Fitting a minibinder to the YcgL domain protein Thini_1903

An exposed strand edge flanked by hydrophobic side chains and charged groups poses a mixed chemical problem: a partner has to satisfy backbone hydrogen bonds, cover greasy surface and accommodate the charges, all in a single pose. That was the problem set by our target, the YcgL domain-containing protein Thini_1903 from Pseudomonadota.

The target sequence was: MQCYVYRSRRKPGSFLFLPEKGNFERVPGVLLKIFGEPEFSFDFELGAERKLMLAVEAPEIRRVMQENGFFLQLPPSEEDKTAAC

The starting minibinder, 79 residues long, was: GEEIVGDWVITVRLWFNRDRYDGRWYWYLTVTARNRRTGIPIRSTPRIPADATEAERRRRVREAVEAMKRFLRELIAEQ

In silico complex, binder last:
């Protein structure tokens, strides 16, 4: 499954994953309002990524994107928010 | 323990594993807020080096949970 990753200027370090590039139809409007204007960052094949964490979580992320049409990942701390710039 | 913000239930998972690409050990921290009405999850997934002290691990867990709570409060306020 291909993942299209968008970043947020309003919420640095936040990433929005989509199964179809540019298709925000299934993202709740209140989430998009807080996330701000999505900026496309990169895409990758889910399950082929290099980080063990995402590879281990790939089945769950796939299920979430199939069920909801998106997956939202937040930064783990305030330091990570500023580092994402 | 589980924490609750409105309709969102926050859970934390912490497990110890080796990264197959660099061979180093890490604590993997996953903070998930799941809406109990819609099933929609929001997640943050940091990695903590194996040599972090217990105090540092606890601090990072607290910080991650508090960051999630702040995001959820803002999300709820926009409704």
């Amino acid at each position: 499954m291909q993942c299209y990753v968008y970043r947020s200027r309003r919420k640095p370090g936040s990433f929005l994953f989509l199964p179809e590039k540019g298709n925000f139809e299934r993202v709740p409007g209140v989430l998009l309002k807080i996330f701000g204007e999505p900026e496309f960052s990169f895409d990758f094949e889910l399950g082929a990524e290099r980080k063990l964490m995402l590879a281990v979580e790939a089945p769950e992320i796939r299920r979430v994107m199939q069920e909801n049409g998106f997956f939202l990942q937040l930064p783990p701390s305030e330091e990570d928010k500023t580092a994402a710039c | 323990g589980e924490e609750i913000v409105g309709d969102w239930v926050i859970t934390v998972r912490l497990w110890f594993n080796r990264d197959r690409y660099d061979g180093r050990w890490y604590w993997y921290l996953t903070v998930t807020a799941r809406n109990r009405r819609t099933g929609i999850p929001i997640r943050s997934t940091p990695r903590i080096p194996a040599d972090a002290t217990e105090a540092e691990r606890r601090r990072r867990v607290r910080e991650a949970v508090e960051a999630m709570k702040r995001f959820l409060r803002e999300l709820i306020a926009e409704q």

Every structure and binding effect I describe came from computation, with nothing measured at the bench. Each variant was compared with its parent, the best design up to that point.

We began with R34→D on the binder's third strand, where arginine formed a salt bridge with target E60. Introduced into this binder, the mutation was a predicted setback for binding. No reliable pose emerged, but placing an acid near a glutamate plausibly turned attraction into repulsion.

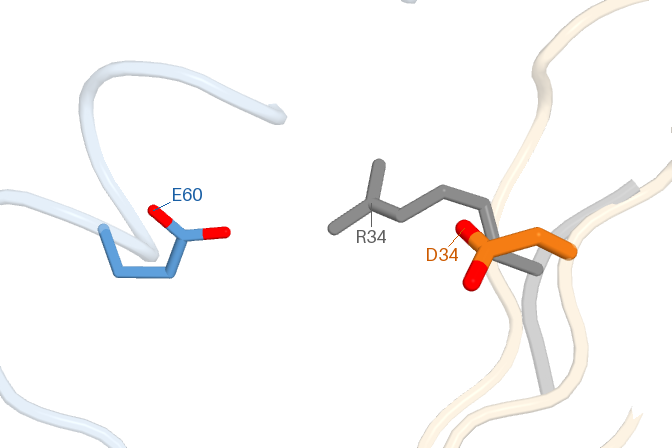
Binder mutation R34→D beside target E60, with the old side chain gray, the new one orange and target residues blue. Dashes in these pictures mark polar contacts in a single prediction; the text goes by what most predictions agree on, which may be fewer bonds.

Y21→E changed a binder loop tyrosine that lay against target R50. This variant's computed binding was weaker than the parent's, and its placement was uncertain. Although glutamate might have paired with the arginine, the broad aromatic face apparently served better.

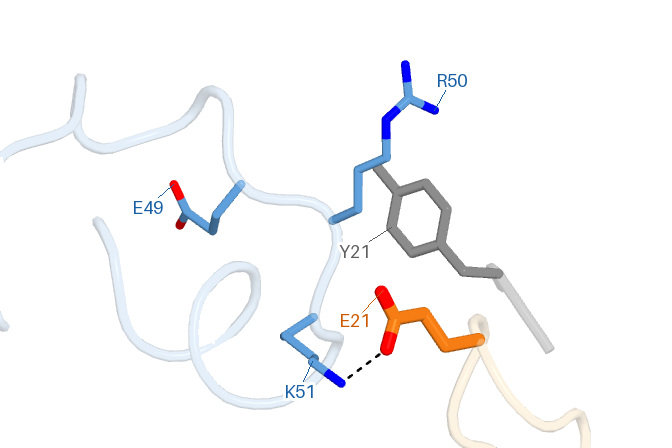
Y21→E, with target E49, R50 and K51.

T45→S removed a methyl group from a binder loop residue that touched target M53 and hydrogen-bonded to Q73. The mutation seemed to help predicted binding greatly, and this variant became the parent. The serine only grazed Q73, while binder R43 gained packing against target E60. Those contacts hardly explained so large a gain; perhaps the branched threonine had crowded the interface.

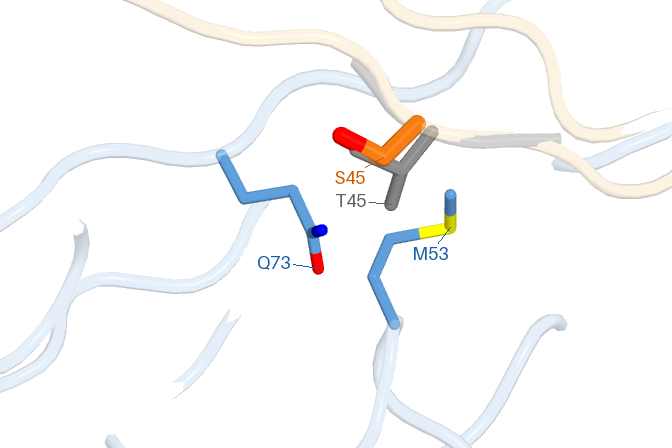
T45→S, with target M53 and Q73.

R13→K exchanged positive side chains on the binder's second strand, where arginine had no lasting contact with the target. Following the mutation, the binder was expected to bind about as strongly as before. Lysine found no steady partner either, and R13 stayed.

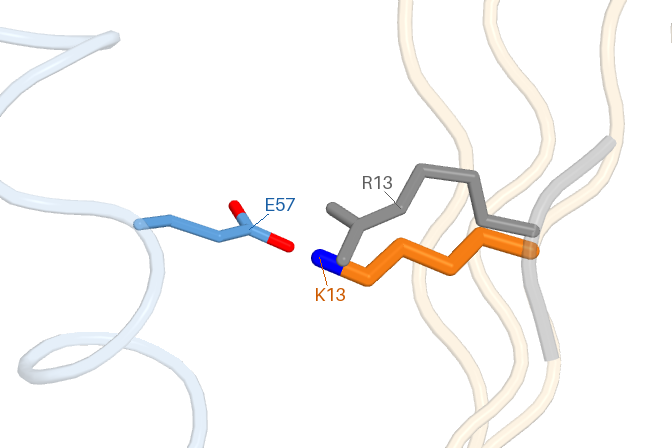
R13→K, with target E57.

F71→M altered the binder's helix, where phenylalanine nestled among target L31, I34, L72 and L74. With this mutation, the modelled interaction was severely undermined. The variant could not be placed with confidence, but a flexible methionine probably filled that hydrophobic patch less well than a rigid ring.

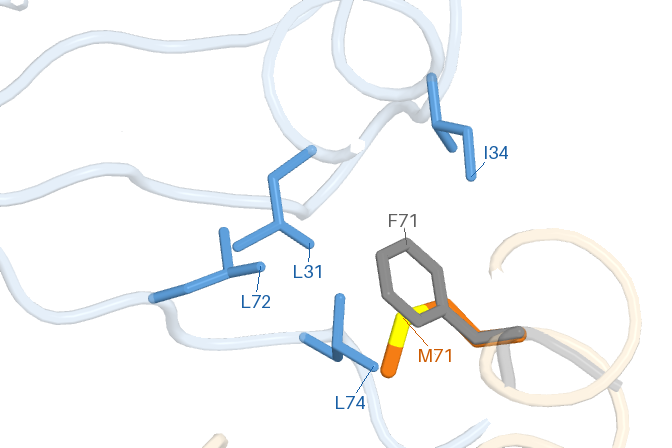
F71→M laid onto the parent's pose, with target L31, I34, L72 and L74.

A64→W enlarged an alanine of the binder's helix that just brushed target P76. The variant was predicted to be a far weaker binder than the parent. It had no dependable pose, and I would infer that the indole was too large to sit beside the target's proline loop.

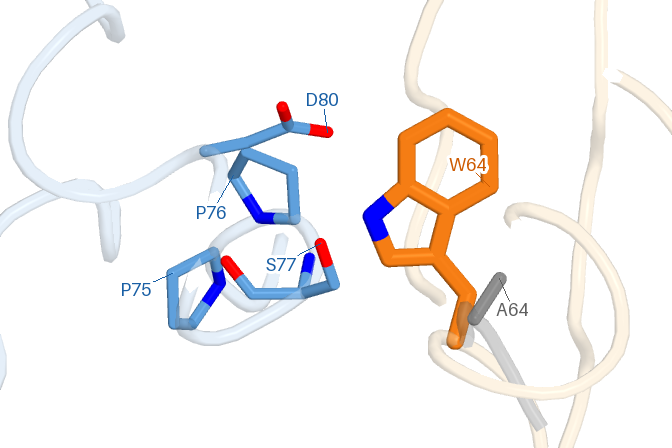
A64→W, with target P75, P76, S77 and D80.

One helical turn along, A67→W replaced a binder alanine in light contact with target P75, P76 and S77. This mutation was a major setback for computed binding. Tryptophan lay along the target from L74 through E78, so added contact did not mean a better fit. Making room for the ring may have strained that stretch.

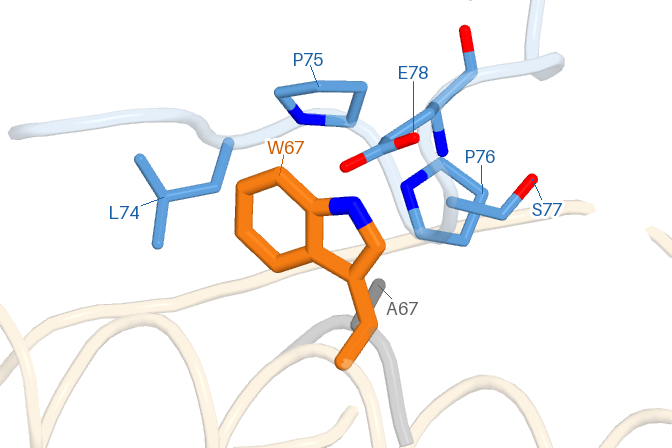
A67→W, with target L74, P75, P76, S77 and E78.

On the binder's fourth strand, S44→T changed a serine that touched target L74 and hydrogen-bonded to its backbone. Predicted binding was on par with the parent's, so serine remained. Threonine kept those interactions and reached target P76, while binder R43 lost its packing on target E60, possibly an even trade.

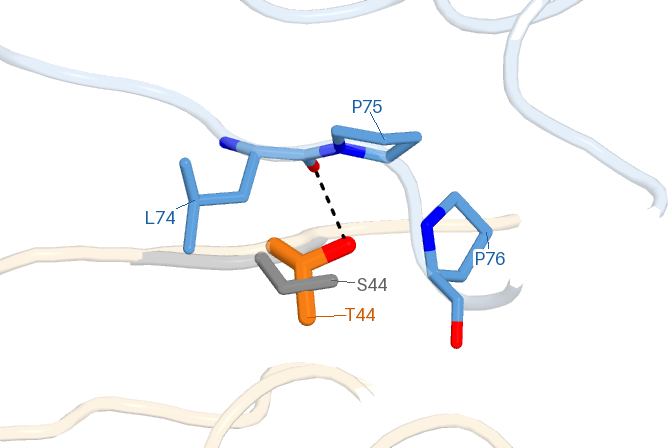
S44→T, with target L74, P75 and P76.

F71→W returned to the binder phenylalanine seated among target L31, I34, L72 and L74. In the calculations, the mutation seemed to hurt binding. Tryptophan touched the same residues, and binder W15 and R43 even picked up target A55 and V56, respectively, so the contacts left the loss unexplained. Taken with methionine, the result suggested a patch suited to the size and shape of phenylalanine.

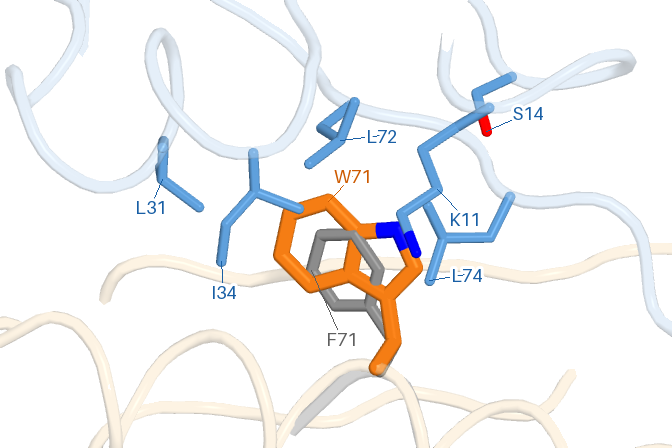
F71→W, with target K11, S14, L31, I34, L72 and L74.

S45→W replaced the binder serine that skimmed target Q73. Following this mutation, the binder was predicted to bind more weakly. The indole spread across target M53, L54, E57, I61, F71 and Q73, yet its bulk presumably kept the loop from settling comfortably.

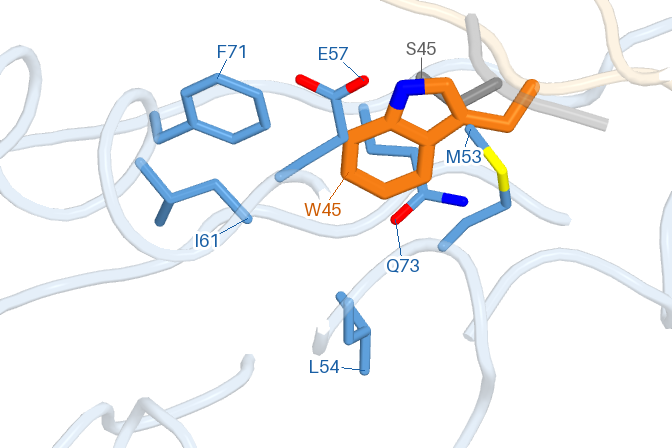
S45→W, with target M53, L54, E57, I61, F71 and Q73.

Y28→A trimmed a tyrosine on the binder's third strand. It had touched target L52 and M53 in the starting design but had no persistent contact in the parent. With the mutation, the modelled interaction was reinforced, and the alanine was carried forward alongside S45. It rested against target A55, suggesting that removing the ring let the target's loop come closer.

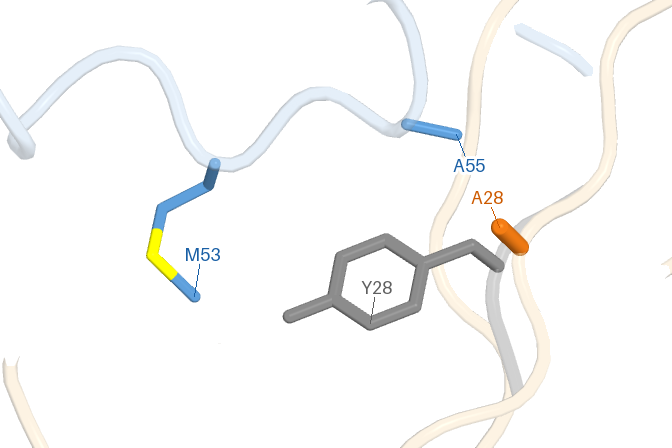
Y28→A, with target M53 and A55.

E78→R reversed a charge at the end of the binder's helix, where glutamate leaned on target I34. This variant was computed to be a weaker binder than the parent. Arginine still touched I34 but came near target R10, making repulsion between positive charges the likely cost.

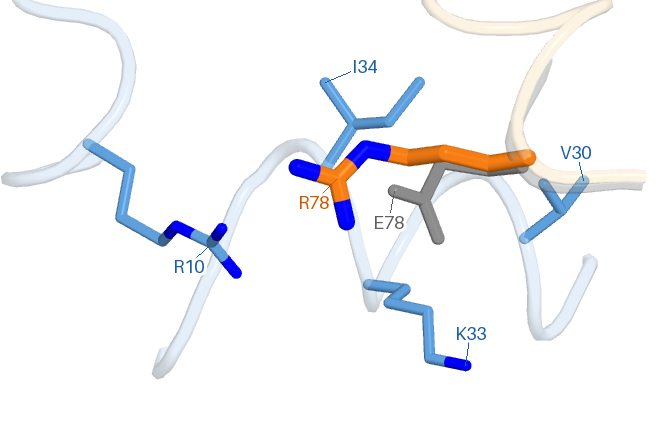
E78→R, with target R10, V30, K33 and I34.

R43→Y changed the binder's fourth strand. The arginine lay against target V56, E60 and F71, formed a salt bridge with E60, and paired through its backbone with target L72 and L74. Introduced here, tyrosine was a large improvement for predicted binding and gave us a new parent. It preserved the backbone pairing and packing, hydrogen-bonded to E60 and reached target V64. Elsewhere, binder S45 gained hydrogen bonds to the backbone of target A55 and V56, while binder F71 lost touch with target L72. The ring probably suited this largely hydrophobic surface while its hydroxyl still satisfied the acid.

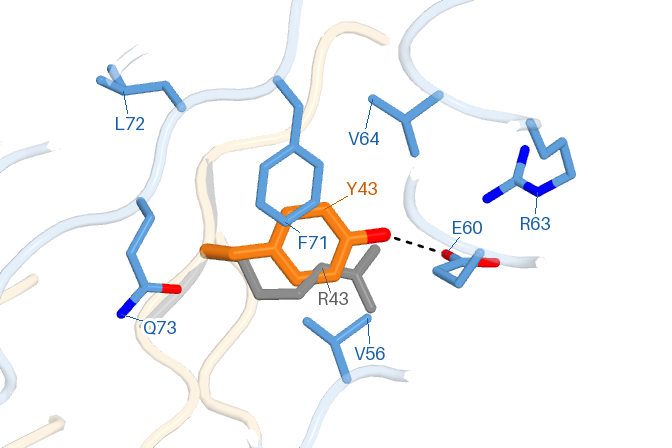
R43→Y, with target V56, E60, R63, V64, F71, L72 and Q73.

S45→T restored the binder's original threonine. By now the serine touched target V56, shared a backbone-to-backbone hydrogen bond with A55, and made further hydrogen bonds to the backbone of both. The variant's expected binding was weaker than the parent's. Threonine touched A55 and V56 but kept only the backbone-to-backbone bond, and binder Y43 lost its packing on target E60. Again, the extra methyl appeared to be in the way.

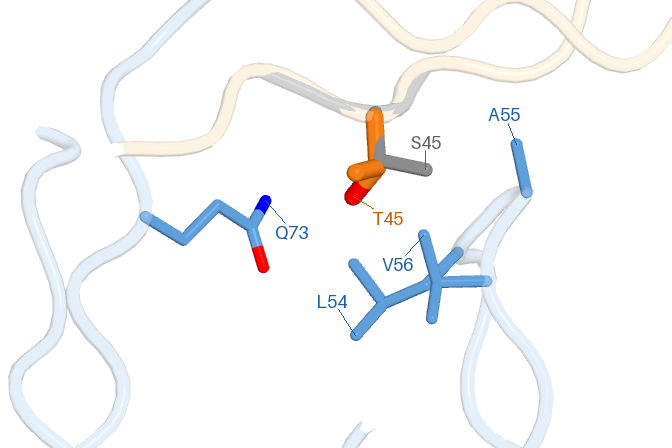
S45→T, with target L54, A55, V56 and Q73.

A64→V modestly enlarged the binder alanine that now sat against target P76, with a backbone hydrogen bond to it. The mutation seemed not to matter for predicted binding and was not kept. Valine retained the packing without that bond. Binder R13, E63 and L75 gained contacts with target E60, S77 and I34, respectively, while binder E74 lost I34. The position apparently had room for valine, though not for tryptophan.

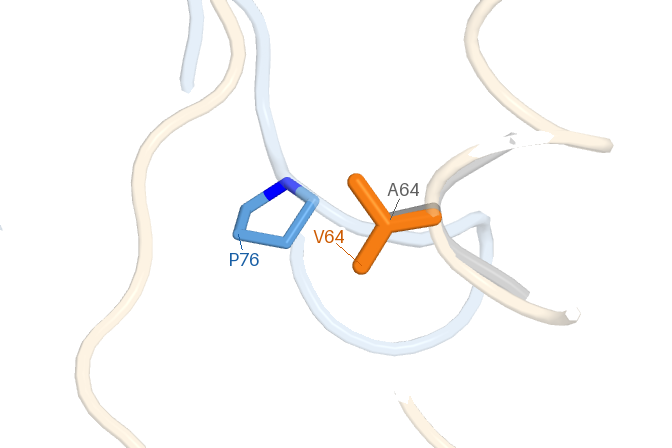
A64→V, with target P76.

N17→S shortened an asparagine on the binder's second strand that hydrogen-bonded to target E57. Following the mutation, the binder was computed to bind about as strongly as before, and the parent stood. Serine made no regular contact, so the lost bond had probably been worth little, as is common where water competes.

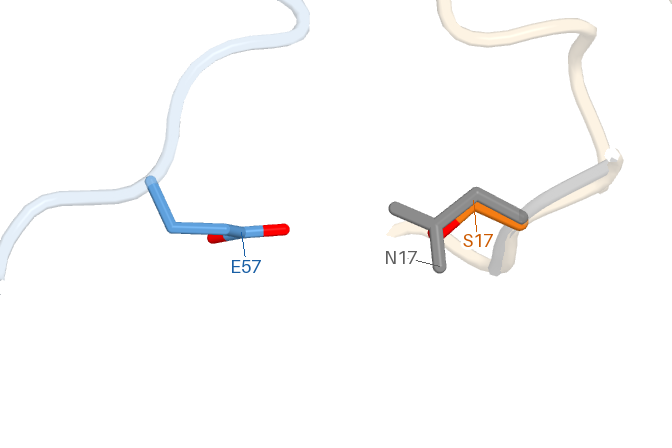
N17→S, with target E57.

S45→A removed the hydroxyl from the binder serine that hydrogen-bonded to the backbone of target A55 and V56. The modelled interaction was essentially undisturbed, and serine was retained. Alanine kept the backbone-to-backbone bond with A55 and the packing on V56. Set beside threonine and tryptophan, this suggested that being small and unbranched mattered more than carrying a hydroxyl.

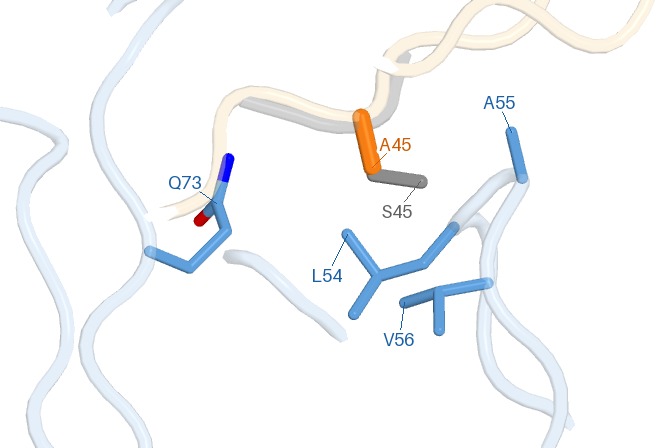
S45→A, with target L54, A55, V56 and Q73.

The best design overall therefore carried T45→S, Y28→A and R43→Y. It had a confidently modelled interface and was predicted to bind far better than the starting design.

Its sequence was: GEEIVGDWVITVRLWFNRDRYDGRWYWALTVTARNRRTGIPIYSSPRIPADATEAERRRRVREAVEAMKRFLRELIAEQ

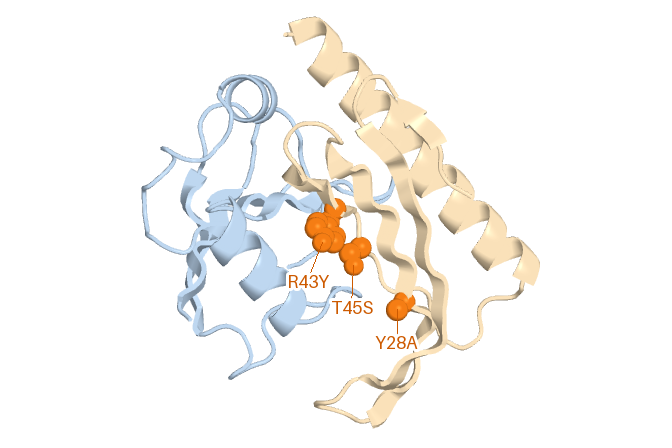
The whole final complex, with the target pale blue, the binder pale orange and the side chains that differ from the start as orange spheres.

So what did this target want from a binder? The predictions favored a strand paired with the backbone of target L72 and L74, with tyrosine at binder position 43 covering target V56, V64 and F71 and hydrogen-bonding to E60. On the binder's helix they favored phenylalanine at 71, over methionine or tryptophan, against target L31, I34 and L74. Facing the target loop at A55 and V56, they favored small residues: alanine at binder position 28, and serine or alanine at 45.

They also favored keeping binder Y21 and R34 over the acids tried there, and tolerated conservative changes at binder positions 13, 17, 44 and 64. The things to avoid in the binder were threonine at 45, tryptophan at 45, 64 or 67, and arginine at 78 near target R10.